Substitutions in an antibody Fv directed at a transcription accessory protein

The target is a transcription accessory protein from Enterobacteriaceae: MAQNIVAWRDENGQFQNRQQLLKVSRLGPKAFEQCAGFLRINHGDNPLDASTVHPEAYPVVERILAATQQALKDLMGNSSALRHLKAVDFTDEKFGVPTVTDIIKELEKTGPRSASGV

The starting Fv, numbered sequentially along each chain, is: VH: QVQLLQSGAELVRPGSSVKISCKASGYTFTNYSMHWVKQRPGQGLEWIGQIQPVSGGTHYNGNFRDKATLTADKSSSTAYMHLSSLTSEDSAVYFCARRNLKIGAFQYWGQGTLVTVSA VL: DIQMTQSPASLSVSVGETVTITCRASENIDDDLIWYQQKQGKSPQLLVYAASNLADGVPSRFSGSGSGTQYSLKINSLQSEDFGSYYCQHGYGYDDTFGAGTKLEIK

Here is the predicted structure of the unmutated complex.
């Protein structure tokens, strides 16, 4: 797995988003789900890729953005917009209150963070 | 401006059921949960549960899990509460309410629907 | 689960008096405490959120205070329009829970 990621980067350059992991040779959808949340991409196409939020949970973030009427960059690190959100308002069949609570906390604490891309 | 308009008063017999509505306007209905609150005559407020119109997902106060069923119609921006097997203990005013997410509080309330269960 | 103990259950007071209503949580709710006013026959109306922040349009004679497990709503120089019922609420965790309420009657 790691060697395939390195080979892709050597051929194609830095990852621009987490979805590009699906283009890595022999990295299937199951392996993508297992590793995408640990891959951090700073300054890529999607600011969430710099966070600990797993791509499976991006739909939860989208509902929060729609409800708060905020752009993602304006919401991330914005304690006044986030601190009063109730996780129960953003659950779904896949993600319950504990997970949504963690997502809201991650959005609140996530700002510009220097982290190496893959 | 956010408005929640509830259906009119209901006079029903014990053992029957009732469905009351809450029509939302002034906001994107699917972006917010709708909450329901019970108030018996001369008594306090009791949270019943909530529905997320985007998914149909619900959470209930355990005291209401066998009493109330929450649904929503996205096309009409209307939330519904169905109350079953009515008894005199179900006689109350029922409110729908929506949270203002920026302050974490129920800022927006319907006018209430009086349900009277009478033999 | 977090229990809310609201006191007193009722008060009979005169216009111009100062009133304090208290709400105690069984555990720390980190200032996630809300106050509502309800006039007879009407829907509840928001007064205070996050323990001490006045909602828009609420007169400055109302104030919220407290932290941890102990919270208060104070009404300075009570007006005739302030009679009704008052409820605290927390939204901490999974459920929304209201206090039992305080009925404020004007003498």
């Amino acid at each position: 797995m790691a060697q395939n990621i390195v080979a892709w980067r050597d051929e194609n350059g830095q990852f621009q988003n987490r979805q590009q992991l699906l283009k890595v040779s022999r990295l299937g959808p199951k392996a993508f789900e297992q590793c995408a949340g640990f891959l951090r991409i700073n300054h890529g196409d999607n600011p969430l890729d710099a966070s600990t939020v797993h791509p499976e949970a991006y739909p939860v973030v989208e509902r929060i953005l729609a409800a708060t009427q905020q752009a993602l960059k304006d919401l991330m690190g914005n304690s006044s917009a986030l601190r009063h959100l109730k996780a129960v308002d953003f659950t779904d069949e896949k993600f319950g209150v504990p997970t949504v609570t963690d997502i809201i906390k991650e959005l609140e604490k996530t700002g510009p963070r220097s982290a190496s891309g893959v | 401006q956010v408005q929640l308009l509830q259906s009119g008063a209901e006079l029903v017999r014990p053992g029957s059921s009732v469905k009351i509505s809450c029509k939302a306007s002034g906001y994107t209905f699917t972006n917010y949960s709708m909450h329901w609150v019970k108030q018996r005559p001369g008594q306090g407020l009791e949270w019943i549960g909530q529905i997320q119109p985007v998914s149909g997902g619900t959470h209930y106060n355990g005291n209401f899990r066998d009493k109330a069923t929450l649904t929503a119609d996205k096309s009409s921006s209307t939330a519904y509460m169905h109350l079953s097997s009515l008894t005199s203990e179900d006689s109350a005013v029922y409110f729908c309410a929506r949270r203002n997410l920026k302050i974490g509080a129920f800022q927006y309330w319907g006018q209430g629907t009086l349900v009277t269960v009478s033999a | 689960d977090i229990q809310m103990t609201q006191s007193p259950a009722s008060l009979s007071v005169s216009v111009g008096e100062t009133v304090t209503i208290t709400c105690r949580a069984s555990e720390n709710i980190d200032d996630d405490l809300i106050w509502y006013q309800q006039k007879q026959g009407k829907s509840p109306q928001l007064l205070v959120y996050a323990a001490s922040n006045l909602a828009d349009g609420v007169p400055s004679r109302f104030s919220g205070s407290g932290s941890g497990t102990q919270y208060s709503l104070k009404i300075n120089s009570l007006q005739s329009e302030d009679f009704g019922s008052y409820y605290c609420q927390h939204g901490y965790g999974y459920d929304d829970t209201f206090g039992a309420g305080t009925k404020l009657e004007i003498k």

All structures and effects on binding described here are computational judgements of a modelled interface, not measurements.

The first mutant combines heavy-chain Ser33→Val and Gln52→Asp with light-chain Gly91→Gln. Ser33 hydrogen-bonds to the backbone of target Asp89, Gln52 bonds to target Val88 and Thr91, and Gly91 grazes target Lys86. The mutant is predicted to bind far more weakly and has no reliable pose. Lost hydrogen bonds are a plausible cause, although the substitutions cannot be separated.

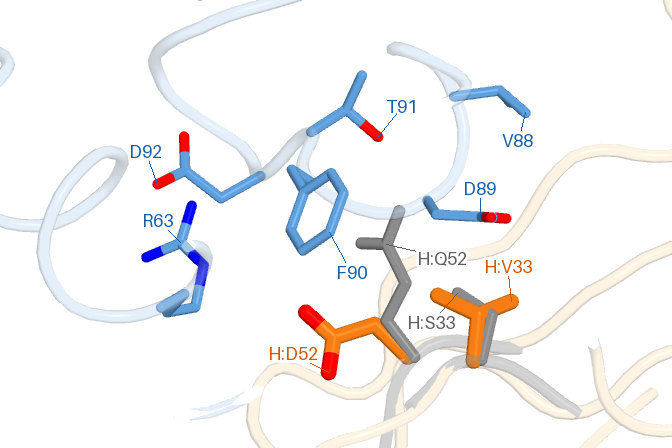
Heavy-chain Gln52→Asp and Ser33→Val are laid onto the earlier pose near target Val88, Asp89 and Thr91, with old side chains gray, new ones orange and target residues blue. Throughout, dashed lines are the polar contacts of just the one model drawn; a bond that most other predictions lack is treated as absent in the text.

Heavy-chain Ser33→Val is next paired with heavy-chain Val54→Ala, which shortens a residue lightly touching target Arg63. Predicted binding is again far weaker, and the complex cannot be placed with confidence. Suspicion falls on the shared Val33, which has no hydroxyl to offer target Asp89.

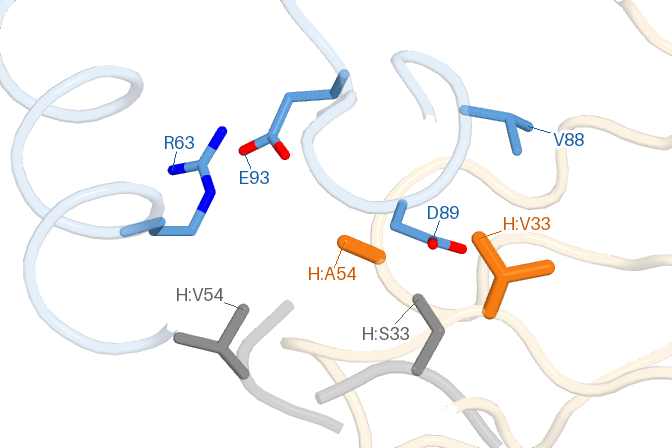
Heavy-chain Ser33→Val and Val54→Ala are shown with target Arg63 and Asp89.

Another mutant carries heavy-chain Leu101→Phe and Lys102→Leu with light-chain Gly91→Asp, near target Lys86. Leu101 rests against target Ala67, Leu85 and Phe90, while Lys102 skims target Ser80 and His84. This combination is predicted to bind more weakly. Phe101 adds contact with target Asp89, Leu102 meets target Thr68 and Gln70, and Asp91 forms a salt bridge with Lys86. Heavy-chain Asn31 loses its bond to the backbone of target Ala66, but the contacts do not clearly explain the decline.

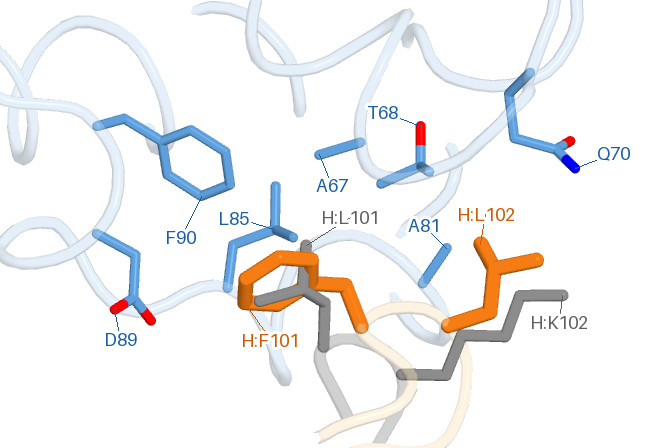
Heavy-chain Leu101→Phe and Lys102→Leu are shown with target Ala67, Thr68, Gln70, Leu85 and Phe90.

Heavy-chain Ser55→Asn and Leu101→Tyr change a serine with no steady contact and the same leucine on the target's hydrophobic patch. The mutant is predicted to bind more tightly and becomes the parent sequence. Tyr101 covers the patch and reaches target Asp89, Asn55 approaches target Arg63, Thr91 and Asp92, and heavy-chain Gln52 gains a hydrogen bond to Arg63. Either the broader ring or the longer polar side chain could be responsible.

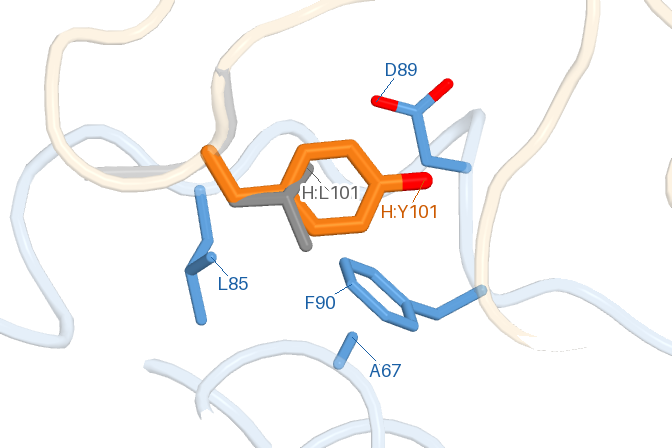
Heavy-chain Leu101→Tyr is shown with target Ala67, Leu85, Asp89 and Phe90.

Heavy-chain Gly57→Val and light-chain Gly91→Ser add side chains at one position lacking steady contact and another grazing target Lys86. Tighter binding is predicted, and both substitutions enter the parent sequence. Val57 lies against target Asp92, Ser91 hydrogen-bonds to Lys86, and heavy-chain His59 gains contact with target Thr91. These modest side chains probably fill space that the glycines leave empty.

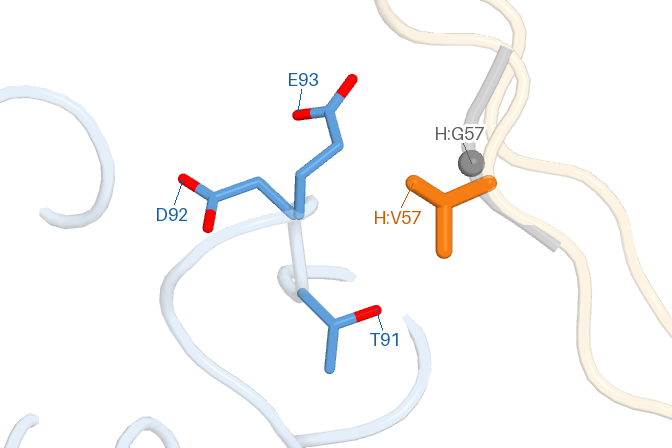
Heavy-chain Gly57→Val is shown with target Thr91, Asp92 and Glu93.

The next substitutions are heavy-chain Tyr32→Phe and Lys102→Glu. Tyr32 hydrogen-bonds to the backbone of target Ala67, whereas Lys102 only brushes target Ser80 and His84. Predicted binding is essentially unchanged, so the parent sequence stays. Phe32 loses the bond and Glu102 remains peripheral, but heavy-chain Asn31 bonds to the backbone of target Ala66, perhaps compensating.

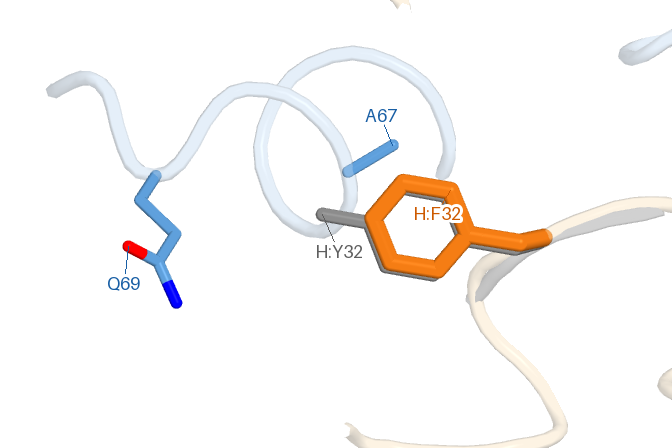
Heavy-chain Tyr32→Phe is shown with target Ala67 and Gln69.

Heavy-chain Gln52→Asp is then combined with heavy-chain Gly104→Ser. Gln52 now hydrogen-bonds to target Arg63, Val88 and Thr91, while Gly104 has slight contact with target His84 and Lys86. The mutant is predicted to bind far more weakly, with no dependable pose. Aspartate is shorter than glutamine, lacks its hydrogen-bond donor and would bring negative charge near target Asp89, although Ser104 may also contribute.

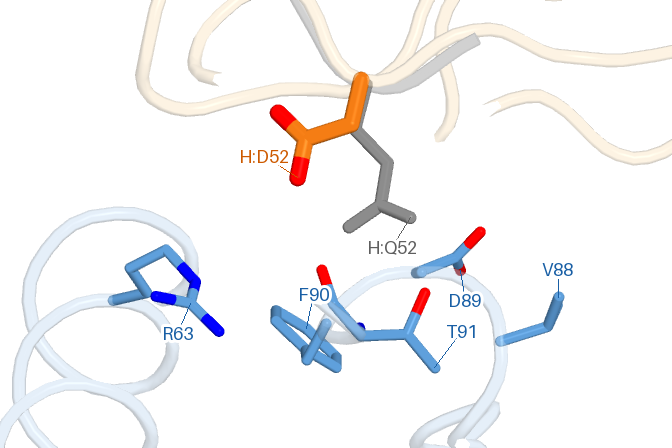
Heavy-chain Gln52→Asp is shown with target Arg63, Val88, Asp89 and Thr91.

Heavy-chain Gln52→Tyr replaces the same glutamine, alongside heavy-chain Val57→His at the contact with target Asp92. Far weaker binding is predicted here too. His57 bonds to target Thr91, but Tyr52 merely leans on target Arg63, and heavy-chain Ser33 and Asn55 lose bonds to target Asp89 and Thr91, respectively. The bulky ring probably disrupts the polar network built around the amide.

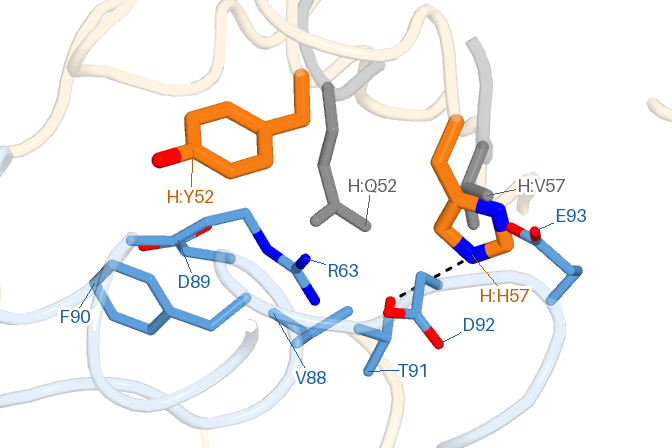
Heavy-chain Gln52→Tyr and Val57→His are shown with target Arg63, Thr91 and Asp92.

Heavy-chain Tyr101→Leu, Lys102→Glu and Ile103→Thr alter the residue on the hydrophobic patch and two neighbours that skim target His84. The mutant is predicted to bind about as well as the parent sequence and is not adopted. Leu101 gives up target Asp89 but keeps Ala67, Leu85 and Phe90, while Glu102 and Thr103 remain marginal. Leucine thus appears sufficient for the patch.

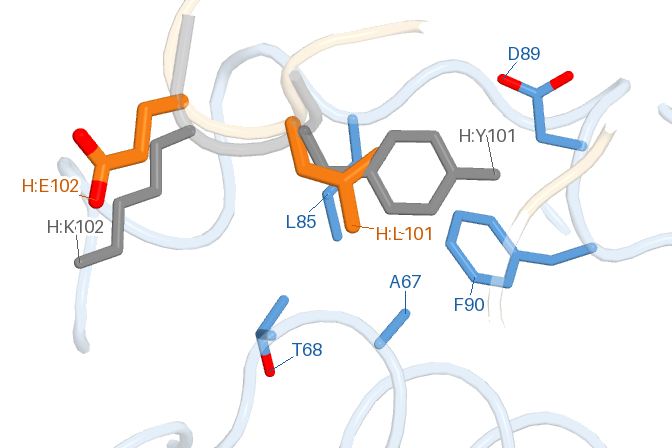
Heavy-chain Tyr101→Leu and Lys102→Glu are shown with target Ala67, Leu85, Asp89 and Phe90.

Heavy-chain Tyr32→Phe and light-chain Tyr94→Asn replace tyrosines contacting target Ala67 and Val97, respectively. Predicted binding holds level, and neither is kept. Asn94 still reaches Val97, suggesting that the ring is dispensable. Phe32 again loses its hydrogen bond as heavy-chain Asn31 gains one to target Ala66.

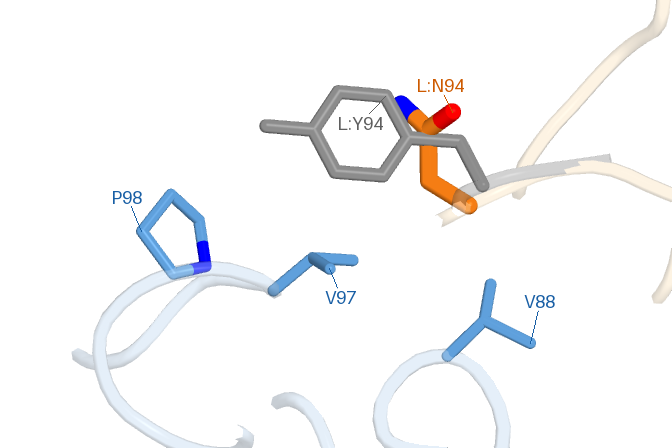
Light-chain Tyr94→Asn is shown with target Val88, Val97 and Pro98.

Heavy-chain Tyr101→Leu and light-chain Tyr94→Gly remove the rings lying on the hydrophobic patch and on target Val97. No appreciable change in binding is predicted, and the parent sequence stands. Leu101 holds the patch, while Gly94 loses Val97 and only grazes target Val88. The Val97 contact therefore seems to contribute little.

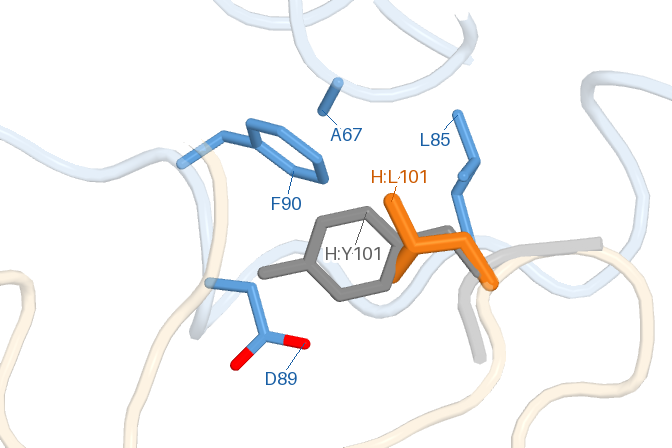
Heavy-chain Tyr101→Leu is shown with target Ala67, Leu85, Asp89 and Phe90.

Heavy-chain Lys102→Thr and light-chain Ala50→Thr both affect residues in slight contact with target His84. With similar predicted binding, this mutant is set aside. Both threonines stay at the margin. New hydrogen bonds elsewhere, to target Arg83, His84 and Asp89, may offset the lost salt bridge between light-chain Asp32 and target Lys86.

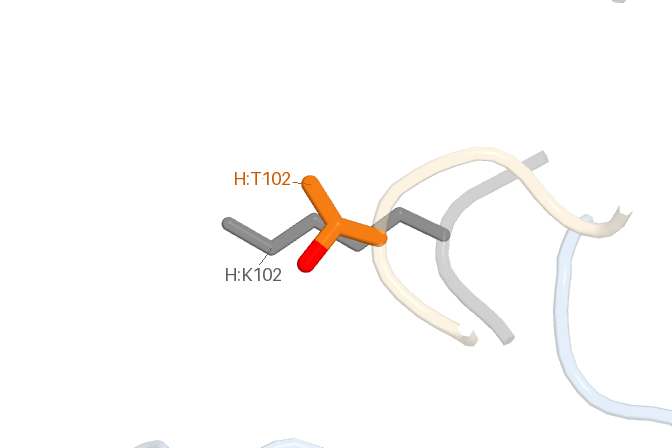
Heavy-chain Lys102→Thr is shown with no target residue close enough to draw.

Heavy-chain Asn31→Tyr, His59→Met and Tyr101→Val come next. Asn31 touches target Ala66, His59 meets target Val88 and bonds to Thr91, and Tyr101 covers the patch. Binding is predicted to be comparable, leaving the parent sequence in place. Tyr31 retains Ala66, Met59 retains only Val88, and Val101 retains target Ala67 and Leu85. These surviving nonpolar contacts may be the more important ones.

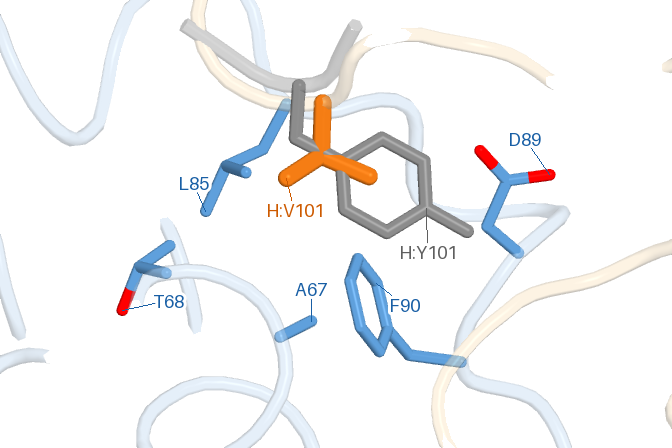
Heavy-chain Tyr101→Val is shown with target Ala67, Leu85, Asp89 and Phe90.

Heavy-chain Tyr101→Leu and Ile103→Thr are combined with light-chain Tyr94→Asn, replacing residues that respectively cover the patch, brush target His84 and lie against target Val97. The mutant is predicted to bind more tightly and becomes the parent sequence. Leu101 contacts target Ala67 and Leu85, Thr103 makes a backbone hydrogen bond to His84, and Asn94 settles on target Val88. Light-chain Asp32 gains a salt bridge to target Arg83 and light-chain Ser91 a backbone bond to target Lys86. Against this, heavy-chain Ser33 and His35 lose contacts with target Asp89, and heavy-chain Arg99 brings its like charge close to Lys86. Each substitution has appeared in a neutral mutant, so the gain may reflect a small repositioning that depends on the combination.

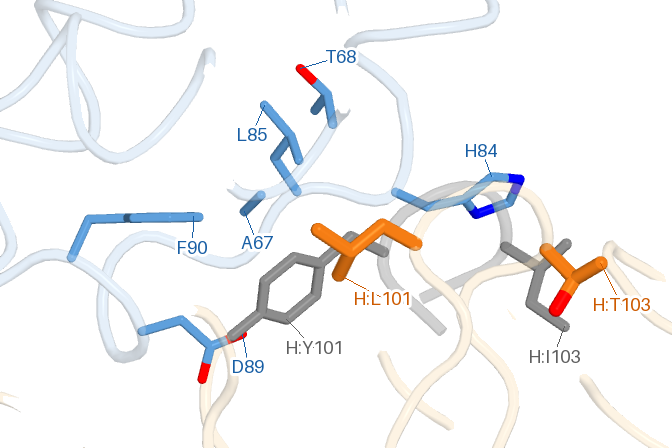
Heavy-chain Tyr101→Leu and Ile103→Thr are shown with target Ala67, His84 and Leu85.

Heavy-chain Asn55→Ser and light-chain Ser91→Gly restore two starting residues. Asn55 bonds to the backbone of target Thr91, and Ser91 bonds through its own backbone to target Lys86. The mutant is predicted to bind more weakly and is not kept. Both bonds disappear, as does that between heavy-chain Gln52 and target Arg63, suggesting that at least one of the replaced residues supports the polar network.

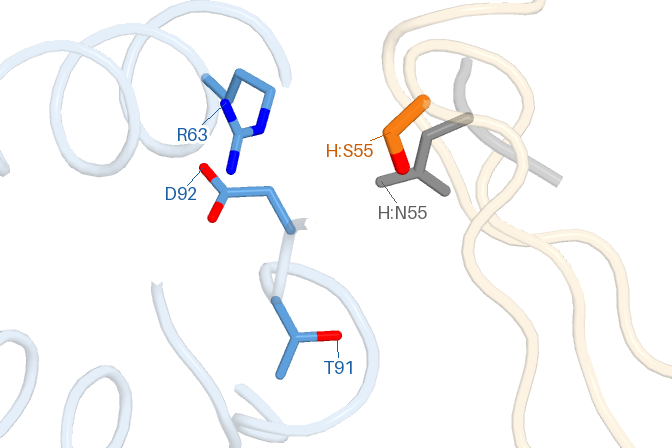
Heavy-chain Asn55→Ser is shown with target Arg63, Thr91 and Asp92.

The best design overall carries heavy-chain Ser55→Asn, Gly57→Val and Ile103→Thr with light-chain Gly91→Ser and Tyr94→Asn. Its interface is confidently modelled, and it is predicted to bind far more tightly than the starting Fv.

Its sequence is: VH: QVQLLQSGAELVRPGSSVKISCKASGYTFTNYSMHWVKQRPGQGLEWIGQIQPVNGVTHYNGNFRDKATLTADKSSSTAYMHLSSLTSEDSAVYFCARRNLKTGAFQYWGQGTLVTVSA VL: DIQMTQSPASLSVSVGETVTITCRASENIDDDLIWYQQKQGKSPQLLVYAASNLADGVPSRFSGSGSGTQYSLKINSLQSEDFGSYYCQHSYGNDDTFGAGTKLEIK

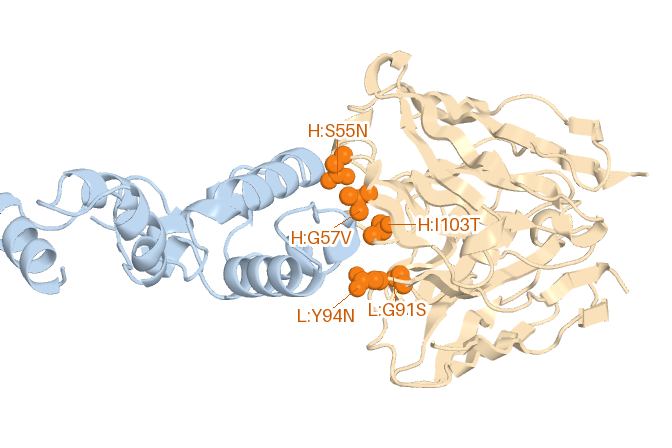
The final complex shows the target in pale blue and the binder in pale orange, with side chains that differ from the start as orange spheres.

The predictions favor a binder that meets target Arg63 and the Val88 to Thr91 stretch with uncharged hydrogen-bonding side chains, chiefly heavy-chain Gln52 and Ser33, supported by Gln50 and Asn55. Every mutant with aspartate or tyrosine at heavy-chain 52, or valine at heavy-chain 33, is predicted to bind far more weakly. These substitutions are best avoided, although none is tested alone.

Target Ala67 and Leu85 call for nonpolar surface at heavy-chain 101, where leucine suffices and tyrosine and valine are accommodated. Beside target Lys86, the favored combinations have serine at light-chain 91, whereas aspartate and glutamine appear only in mutants predicted to bind more weakly. Heavy-chain Val57 and Thr103 and light-chain Asn94 are likewise favored only as parts of combinations. Heavy-chain 102 tolerates either charge or none, and light-chain 94 needs no aromatic ring.